User: The target is a metal-binding protein from Photobacterium, possibly just one domain: MNTFHAHDILNLLIESDTPYTLATLKTEVVDKFGADATFYTCKLKDLSIEQLLQFFVEKNKVTINDDIVTANIANMCHH

The starting antibody Fv is: VH: QVQLVQSGAEVKKPGASVKVSCKASGYTSTYHVISWVRQAPGQGLEWMGWIFDLFDQISYNQKLQGRVTMTTDTSTSTAYMELRSLRSDDTAVYYCARDDLLLDEPLIYWGQGTLVTVSS VL: DIVMTQSPDSLAVSLGERATINCKSSQSLLYRYGNKYLLTWYQQKPGQPPKLLIYWASSRASGVPDRFSGSGSGTDFTLTISSLQAEDVAVYYCQSTYGFRDTFGQGTKLEIK

Folding the sequences together gives this model.
């Protein structure tokens, strides 16, 4: 039902004035997208926020250091 | 560089099953999709399905649904495709392909193909 | 399911001339994020697996010569080889990846005239 593109999470991270922890990011995702929100890419569907973050870390789109979640801006300029 | 090596050619009778393996070597990651594509002699490519086992996602070609099962074994970096209830028109070269999923951009490696011949 | 139809089924083109292969999908392949089309082109030479040429309708894969280009939008797509070379003799396939399914066109055989 409420499914959003994975890039919406990257945009949330880029546009924030304050750093997110894992906890504050998950709270913000619930507030903006809903508790049951899922995420999709061009190949994958029905990802939870946890699965999406795991995917982003592996693909170097996001870094998590000391619980701080940061978008890797250099990896987003591949257009 | 990733290389995909598939199991050898097989000859089967109608009604049997075949299980083709696809082993990755070189740099490997668990964050990839394995696709299976077949090609009957003199014919075009037919997509069979793909699997992303880490998140339990699978998509099968509806034409083959019920007869095909795709699995992976992460400990050996090997993917498997099993096709059951074989018919003569299942004679084809079976390819695996690996997509390393750069979010929205494909990075695809192909196996060498496995000939499966189904004859009585 | 999406049906992918290529034209022509085969063509012969002289060395150095332009080759054009068309692909039509039964529905739009627009991927709403980023206005990309989920249309891929493959090259396959005899006895070999397919090779990725073009993704997102117009983006060349790494290592693909710039004489290969893709264009189109919506349901109508074109692969162009601007100056045909002998090593370009192959069968070319379009593929939709829309809707988490990877449907191929029937293929187009390209030969030297």
């Amino acid at each position: 039902m409420n499914t959003f593109h994975a890039h919406d999470i990257l945009n949330l991270l880029i546009e924030s004035d304050t750093p997110y922890t894992l906890a504050t990011l998950k709270t913000e995702v619930v507030d903006k997208f809903g508790a049951d929100a899922t995420f999709y890419t061009c190949k994958l569907k029905d990802l939870s926020i946890e699965q999406l973050l795991q995917f982003f870390v592996e693909k170097n789109k996001v870094t998590i250091n000391d619980d701080i979640v940061t978008a890797n801006i250099a990896n987003m300029c591949h257009h | 560089q990733v290389q995909l090596v598939q199991s050898g050619a097989e000859v089967k009778k109608p009604g049997a099953s075949v299980k083709v393996s696809c082993k990755a070597s070189g740099y490997t990651s668990t964050y990839h999709v394995i696709s299976w594509v077949r090609q009957a002699p003199g014919q075009g490519l037919e997509w069979m399905g793909w699997i992303f086992d880490l998140f339990d996602q699978i998509s099968y070609n509806q034409k083959l649904q019920g007869r095909v099962t795709m699995t992976t074994d992460t400990s050996t970096s090997t993917a498997y495709m099993e096709l059951r209830s074989l018919r003569s028109d299942d004679t084809a070269v079976y390819y695996c392909a690996r997509d390393d999923l750069l979010l929205d951009e494909p990075l695809i490696y192909w196996g060498q193909g496995t000939l499966v011949t189904v004859s009585s | 399911d999406i049906v992918m139809t290529q034209s022509p089924d085969s063509l012969a083109v002289s060395l150095g001339e332009r080759a054009t292969i068309n692909c039509k999908s039964s529905q739009s392949l627009l991927y709403r994020y980023g206005n990309k089309y989920l249309l891929t082109w493959y090259q396959q030479k005899p006895g070999q697996p397919p090779k990725l040429l073009i993704y997102w309708a117009s983006s060349r894969a790494s290592g693909v010569p710039d004489r290969f280009s893709g264009s189109g939008s919506g349901t109508d797509f074109t692969l162009t080889i601007s100056s045909l070379q002998a090593e370009d003799v192959a069968v070319y396939y379009c593929q939709s990846t829309y809707g988490f399914r990877d449907t191929f066109g029937q293929g187009t055989k390209l030969e030297i005239k």

Where does it sit?

Expert: On the target's Tyr40 to Leu47 stretch, mostly loop, and the helical face from Gln51 to Lys59, with His5 and His7 alongside. Numbering is sequential along each chain; antibody residues carry VH or VL, and all others are the target's. Structures and binding changes alike are computed, from a model's assessment of each interface, and none is measured. Each variant is compared with the template, the best design so far.

User: VH Tyr31 lies against Gln54, Phe55 and Glu58, hydrogen-bonding to Gln54. VH Gln57 touches Leu44 and bonds to the Lys45 backbone. Is predicted binding preserved, improved or reduced with phenylalanine in place of VH Tyr31 and aspartate in place of VH Gln57?

Expert: Greatly reduced, the model predicts, with no reliable pose. Both mutations remove a side-chain hydrogen-bond donor, but their effects can't be separated.

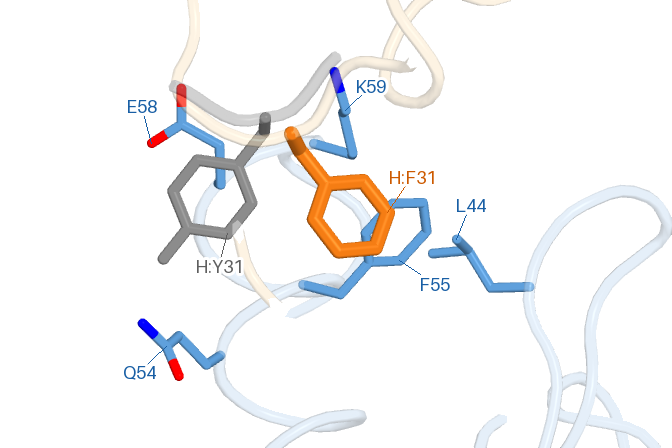
Phenylalanine in place of VH Tyr31, overlaid on the template's pose near Gln54, Phe55 and Glu58, with old side chain gray, new orange and target blue. Dashes in these pictures mark polar contacts in a single prediction; the text counts only contacts that most of the models share.

User: VH Phe52 touches Leu44, and VH Asp104 grazes the target. VL Tyr31 bonds to His5 and Cys42, and VL Tyr33 to His7. Is the antibody predicted to bind better with methionine in place of VH Phe52, leucine in place of VH Asp104, serine in place of VL Tyr31 and phenylalanine in place of VL Tyr33?

Expert: No, predicted binding is far worse, and the antibody finds no settled position. Losing two rings and a bonding hydroxyl together may be too much.

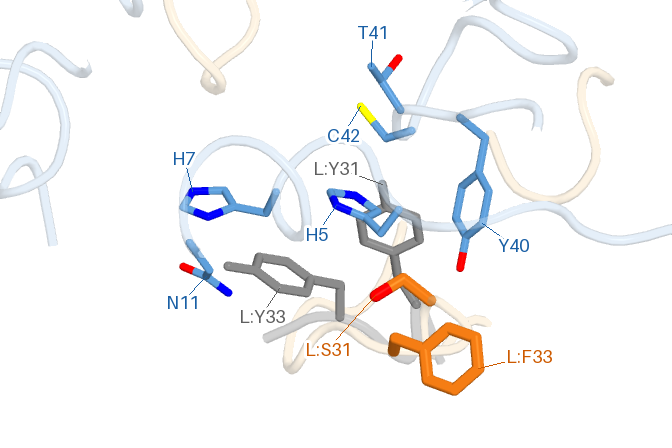
VL Ser31 and VL Phe33 replacing tyrosines, overlaid on the template's pose near His5, His7 and Cys42.

User: VH Asp99 just reaches Lys43, while VL Tyr33 rests on His5 and His7. Should I worry about arginine in place of both?

Expert: Yes, binding is predicted to worsen sharply, leaving the pose uncertain. Added positive charge plausibly suits a lysine-rich site poorly.

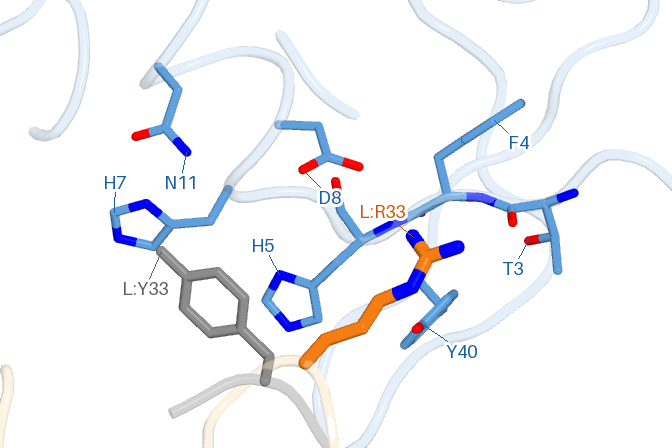
Arginine in place of VL Tyr33, overlaid on the template's pose near His5, His7 and Asp8.

User: VH Leu101 contacts Lys43, Leu44 and Phe55. With valine in its place, does the variant retain, exceed or fall short of the template's predicted binding?

Expert: It exceeds it in the prediction and becomes the template. Valine keeps only the Lys43 contact, but the antibody shifts: VH Asp99 forms a salt bridge with Lys43, and the VH Ile58 backbone bonds to Lys45. These may outweigh the lost packing, so the benefit could lie more in the repositioning than in valine's own fit.

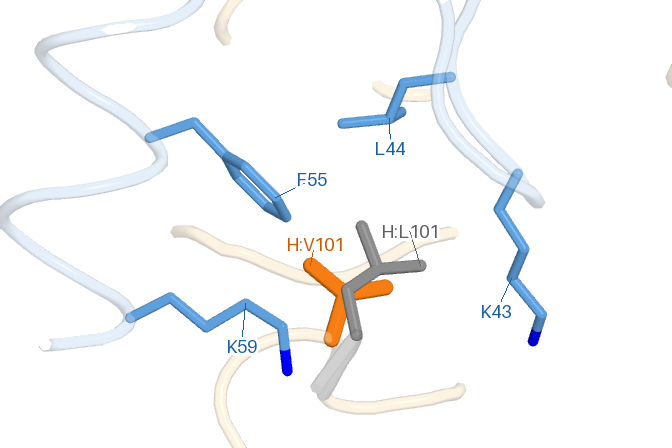
Valine in place of VH Leu101, with Lys43, Leu44 and Phe55.

User: VL Tyr33 now bonds to Asp8, and VL Phe100 lies along Tyr40 and Lys43 to Lys45. VH Leu54 and VL Leu38 brush Gln54 and Cys42, respectively. What would you expect from serine in place of VH Leu54, phenylalanine in place of VL Tyr33, arginine in place of VL Leu38 and leucine in place of VL Phe100?

Expert: Expect much weaker binding, with no dependable pose. The lost hydroxyl, lost ring or added charge could each contribute.

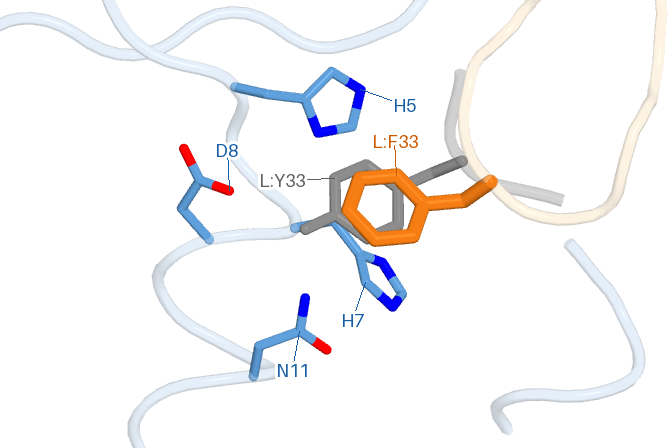
Phenylalanine in place of VL Tyr33, overlaid on the template's pose near His5, His7 and Asp8.

User: VH Phe55 covers Leu47, Gln51 and Gln54, while VH Asp99 and VH Asp104 pair with Lys43 and Lys59. How does modelled binding change with glutamine in place of VH Phe55, glycine in place of VH Asp99, serine in place of VH Asp104 and proline in place of the loop-contacting VL Phe100?

Expert: Predicted binding drops steeply, and no convincing complex emerges. Removing two salt bridges and two aromatic contacts probably leaves too little to hold it.

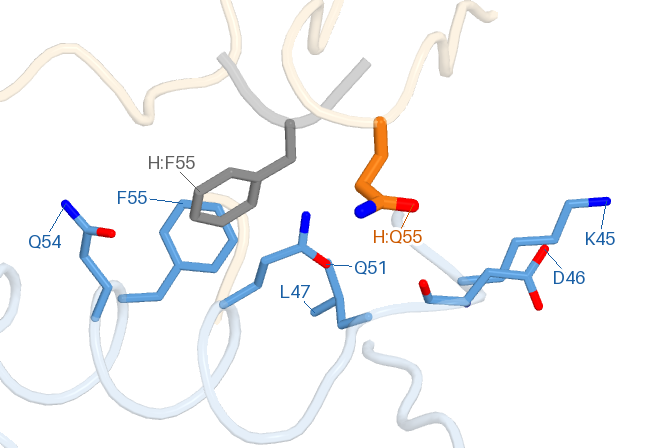
Glutamine in place of VH Phe55, with Leu47, Gln51 and Gln54.

User: Is computed binding better with just glutamate in place of VL Phe100, the ring against Tyr40 and Lys43 to Lys45?

Expert: No, it is predicted to be worse. The packing disappears, as do the VH Gln57 packing and VH Ile58 bond at Lys45. Glutamate lands near Asp46, so repulsion probably adds to the cost despite the nearby lysines.

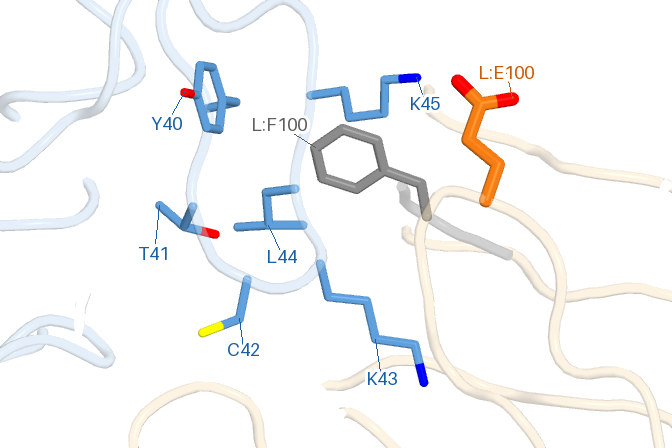
Glutamate in place of VL Phe100, with Tyr40 through Lys45.

User: VL Tyr31 packs and bonds around His5, Thr41 and Cys42, and VL Lys36 touches His79. Might aspartate in place of VL Tyr31 and isoleucine in place of VL Lys36 wreck predicted binding?

Expert: They are predicted to weaken it. Isoleucine still touches His79, but aspartate hardly reaches His5, and the VH Asp99 salt bridge and VH Ile58 bond vanish. The contacts gained elsewhere apparently don't compensate in this template.

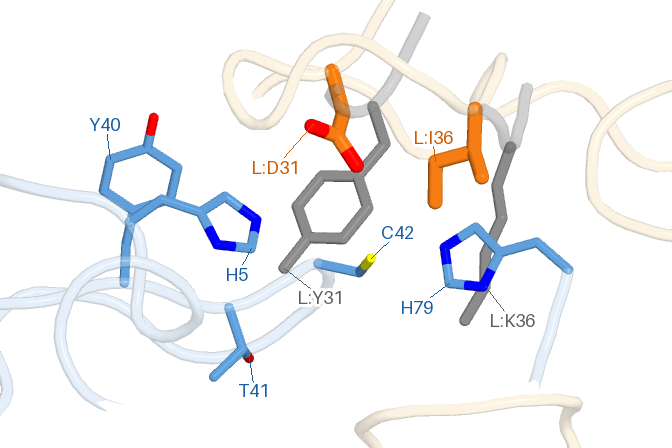
VL Asp31 and VL Ile36 replacing tyrosine and lysine, with His5, Cys42 and His79.

User: VH Leu102 leans on Glu58 and Lys59. How does glutamine in its place, with leucine in place of that same VL Tyr31, compare with the template?

Expert: It falls short in the model. Both new side chains only skim the target, the pose moves, and the salt bridges to Lys43 and Lys59 break. The two mutations may have loosened contacts that held this orientation.

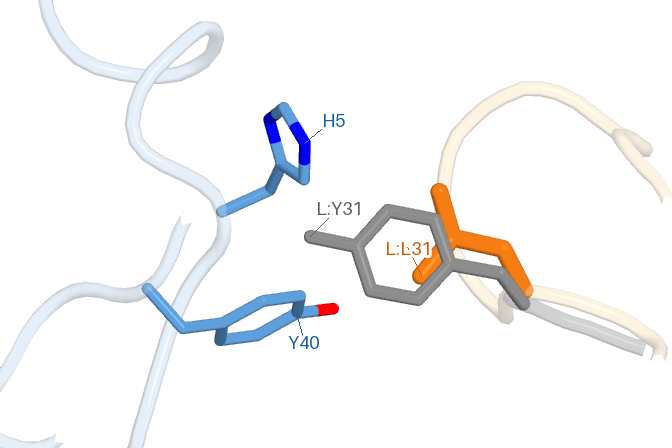
Leucine in place of VL Tyr31 near His5 and Tyr40, with the template overlaid on the new pose.

User: VH Gln57 bonds to the Lys45 backbone, and VH Asp104 pairs with Lys59. What should I expect from leucine in place of VH Gln57 and serine in place of VH Asp104?

Expert: Expect far weaker binding and no trustworthy pose. Leucine's side chain can't hydrogen-bond and serine has no charge, so either loss could matter.

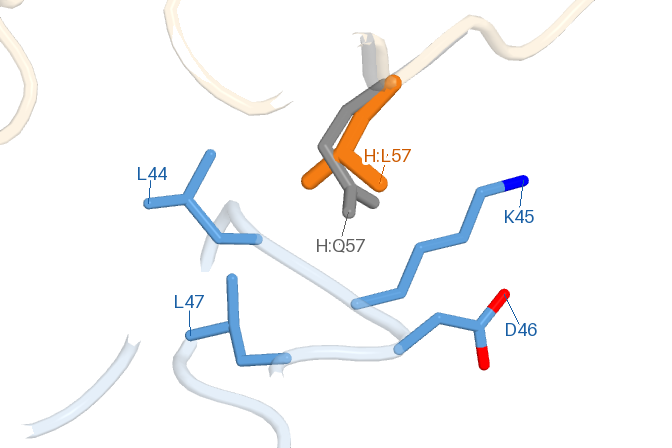
Leucine in place of VH Gln57, overlaid on the template's pose near Leu44 and Lys45.

User: VH Gln57 and VL Phe100 both lie against Lys45. Is modelled binding preserved, improved or reduced with asparagine in place of VH Gln57 and histidine in place of VL Phe100?

Expert: Improved, by prediction, and both mutations carry forward. Asparagine keeps the Lys45 bond. Histidine retains the ring's packing and adds hydrogen bonds to the Thr41 and Leu44 backbone. A polar ring likely suits this loop's exposed backbone, though neither mutation appears alone.

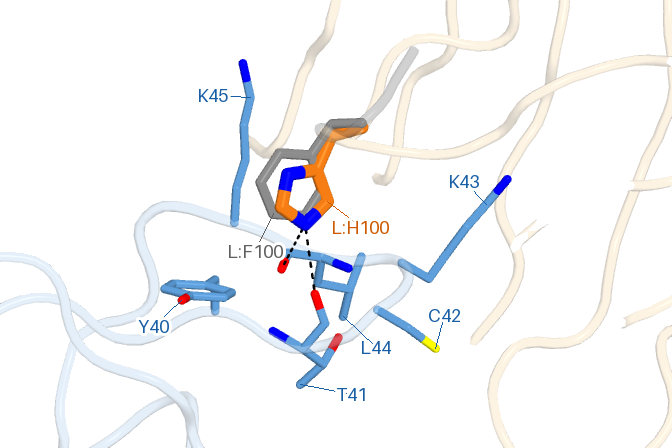
Histidine in place of VL Phe100, with Tyr40 through Lys45.

User: VH Tyr31 bonds to Gln54 and touches Phe55 and Glu58, while VH Asp99 now scarcely reaches Lys43. Is binding expected to be better with tryptophan in place of VH Tyr31 and glutamate in place of VH Asp99?

Expert: Yes, predicted binding is better, making this the template. Tryptophan gives up the hydrogen bond but spreads over all three helix residues, and glutamate forms a salt bridge with Lys43. The broader ring and longer acid may both help.

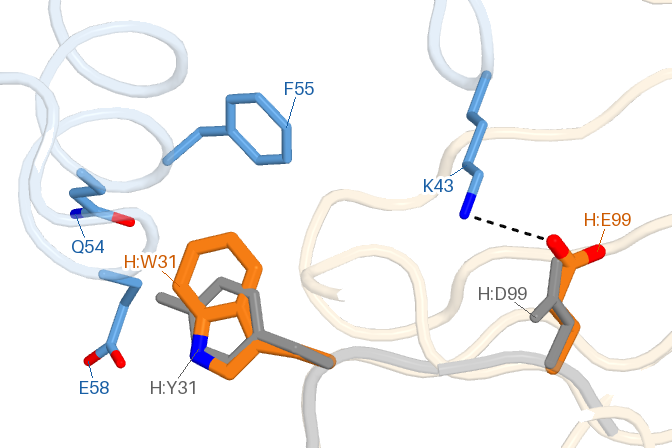
VH Trp31 and VH Glu99 replacing tyrosine and aspartate, with Lys43, Gln54, Phe55 and Glu58.

User: VH Trp31 covers the helix, VH Asn57 and VL His100 bond to the loop, and VL Arg101 has no steady contact. Should I worry about tyrosine in place of VH Trp31, glutamine in place of VH Asn57, phenylalanine in place of VL His100 and isoleucine in place of VL Arg101?

Expert: Yes, the model predicts much weaker binding. The three restored residues resume their earlier contacts, and isoleucine makes no lasting ones. Losing histidine's backbone bonds is a plausible cause, but isn't isolated.

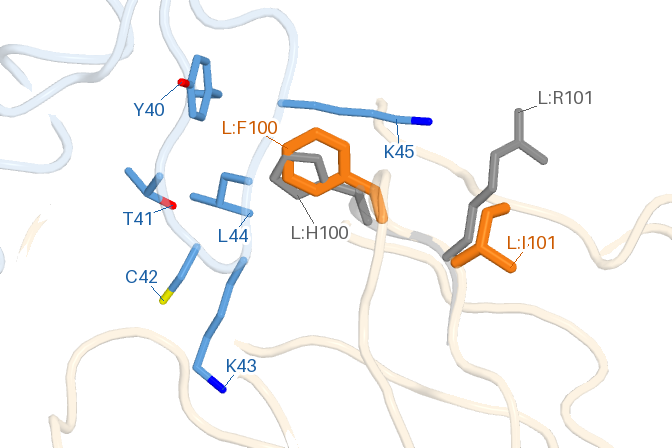
VL Phe100 and VL Ile101 replacing histidine and arginine, with Tyr40 through Lys45.

User: With leucine in place of VH Asp104, the partner of Lys59, and valine in place of the loop-bonding VL His100, does the variant match the template?

Expert: It is predicted to fall far short. Both replacements make only glancing contact, and the salt bridge and histidine's bonds are gone. Valine is probably too small and nonpolar for this loop.

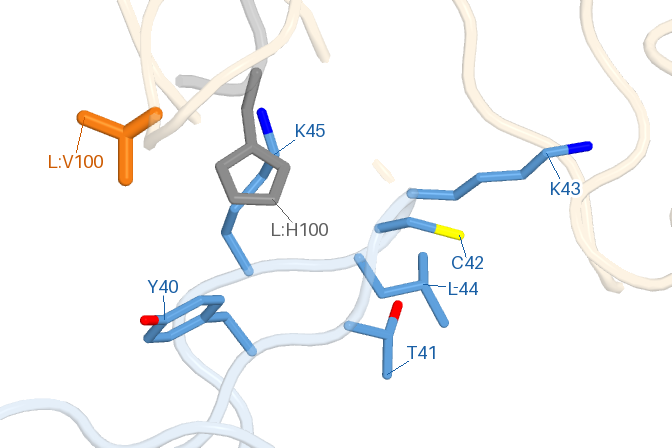
Valine in place of VL His100, with Tyr40 through Lys45.

User: What would you expect from isoleucine alone in place of VL Lys36, which touches His79?

Expert: Expect roughly unchanged binding, so the template stays. Isoleucine makes no steady contact, suggesting His79 contributes little. That also points to VL Asp31 as the likelier cost in their earlier pairing.

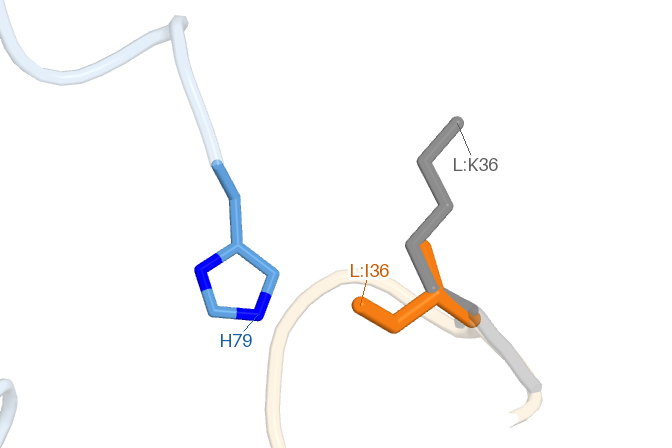
Isoleucine in place of VL Lys36, with His79.

User: VH Phe52 touches Leu44, VH Ser59 grazes Lys45, VH Leu102 meets Phe55 and Glu58, and VL Tyr33 bonds to Asp8. What happens to computed binding with tyrosine in place of VH Phe52, proline in place of VH Ser59, isoleucine in place of VH Leu102 and histidine in place of VL Tyr33?

Expert: It is heavily reduced in the prediction, with the pose unresolved. Proline might distort the backbone beside VH Ile58, but no contacts are available to explain the result.

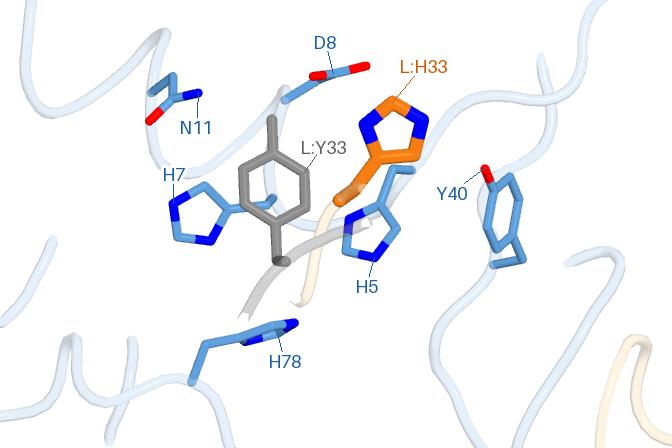
Histidine in place of VL Tyr33, overlaid on the template's pose near His5, His7 and Asp8.

User: VH Val101 now only brushes the target, VL Tyr31 bonds to His5 and Cys42, VL Gly34 has no steady contact, and VL Lys36 touches His79. Is predicted binding better with leucine in place of VH Val101, aspartate in place of both VL Tyr31 and VL Gly34, and isoleucine in place of VL Lys36?

Expert: Yes, the model rates it better, and all four enter the template. Leucine again packs against Lys43, Leu44 and Phe55, and VH Asn57 gains Leu44. The new VL residues hardly touch the target, and the VH Asp104 salt bridge is lost. Central packing or added negative charge may compensate, but the contacts don't fully explain it. Mutations that accompanied a loss earlier can evidently work in another setting.

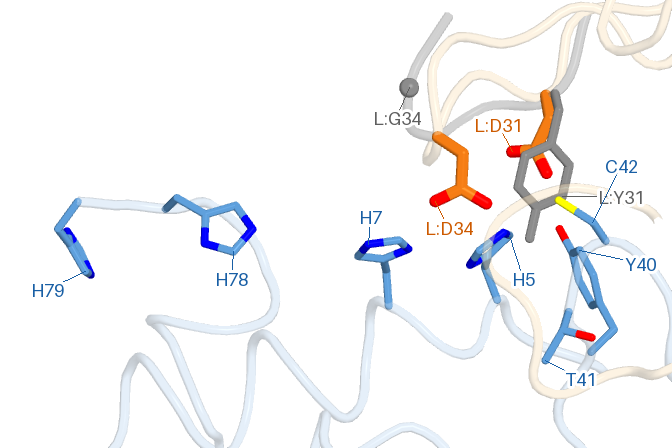
Aspartates in place of VL Tyr31 and VL Gly34, with His5, His7 and Cys42.

User: VH Phe52 touches Leu44, and VH Phe55 covers Leu47, Gln51 and Gln54. VL Asp34 grazes the target, and VL Asp102 has no steady contact. Should I worry about valine in place of VH Phe52, leucine in place of VH Phe55, glutamate in place of VL Asp34 and leucine in place of VL Asp102?

Expert: Yes, a large loss is predicted. VH Leu55 misses Gln54, VH Trp50 and VH Asn57 lose Leu44, and the VH Ile58 bond breaks, although the Lys59 salt bridge returns. The new VL residues contribute little contact. Smaller side chains probably loosen the cluster around Leu44.

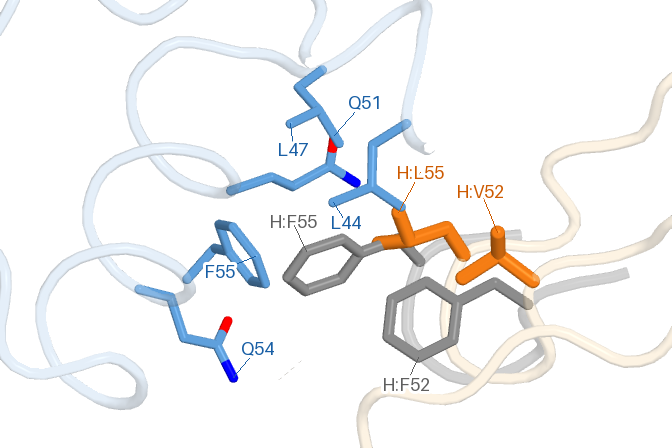
VH Val52 and VH Leu55 replacing phenylalanines, with Leu44, Leu47 and Gln54.

User: Which design is best overall?

Expert: The current template, predicted to bind far better than the start, with a confident interface. Its new residues are Trp31, Asn57 and Glu99 in VH, and Asp31, Asp34, Ile36 and His100 in VL: VH: QVQLVQSGAEVKKPGASVKVSCKASGYTSTWHVISWVRQAPGQGLEWMGWIFDLFDNISYNQKLQGRVTMTTDTSTSTAYMELRSLRSDDTAVYYCAREDLLLDEPLIYWGQGTLVTVSS VL: DIVMTQSPDSLAVSLGERATINCKSSQSLLDRYDNIYLLTWYQQKPGQPPKLLIYWASSRASGVPDRFSGSGSGTDFTLTISSLQAEDVAVYYCQSTYGHRDTFGQGTKLEIK

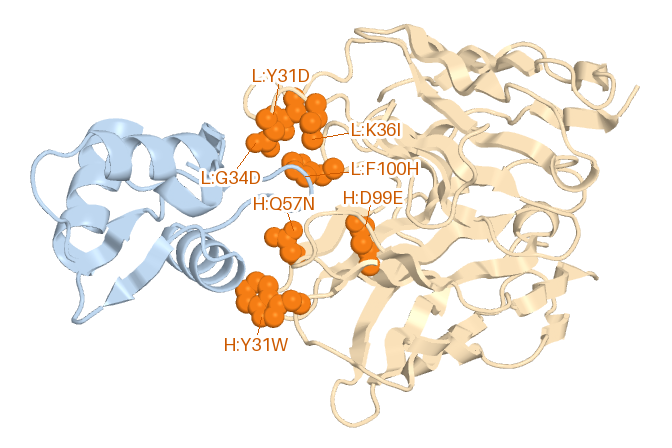
The final complex, target pale blue and antibody pale orange, with side chains that differ from the start as orange spheres.

User: What does this target want from a binder?

Expert: The predictions favor a close hold on the Tyr40 to Lys45 stretch. That means a hydrogen-bonding ring like VL His100, an amide like VH Asn57 and the VH Ile58 backbone at Lys45, and an acid like VH Glu99 that reaches Lys43. They favor hydrophobic bulk around Leu44 and Leu47, from VH Trp50, VH Phe52, VH Phe55 and, in this setting, VH Leu101. The helix suits a broad ring like VH Trp31, supported by VH Leu102.

VL Tyr33, against His5 and His7, seems worth keeping, though it is only ever changed alongside other residues. The His79 contact and Lys59 salt bridge appear dispensable. The predictions argue against an acid or small aliphatic residue at VL position 100 and, less firmly, against added arginines or shrinking the VH rings.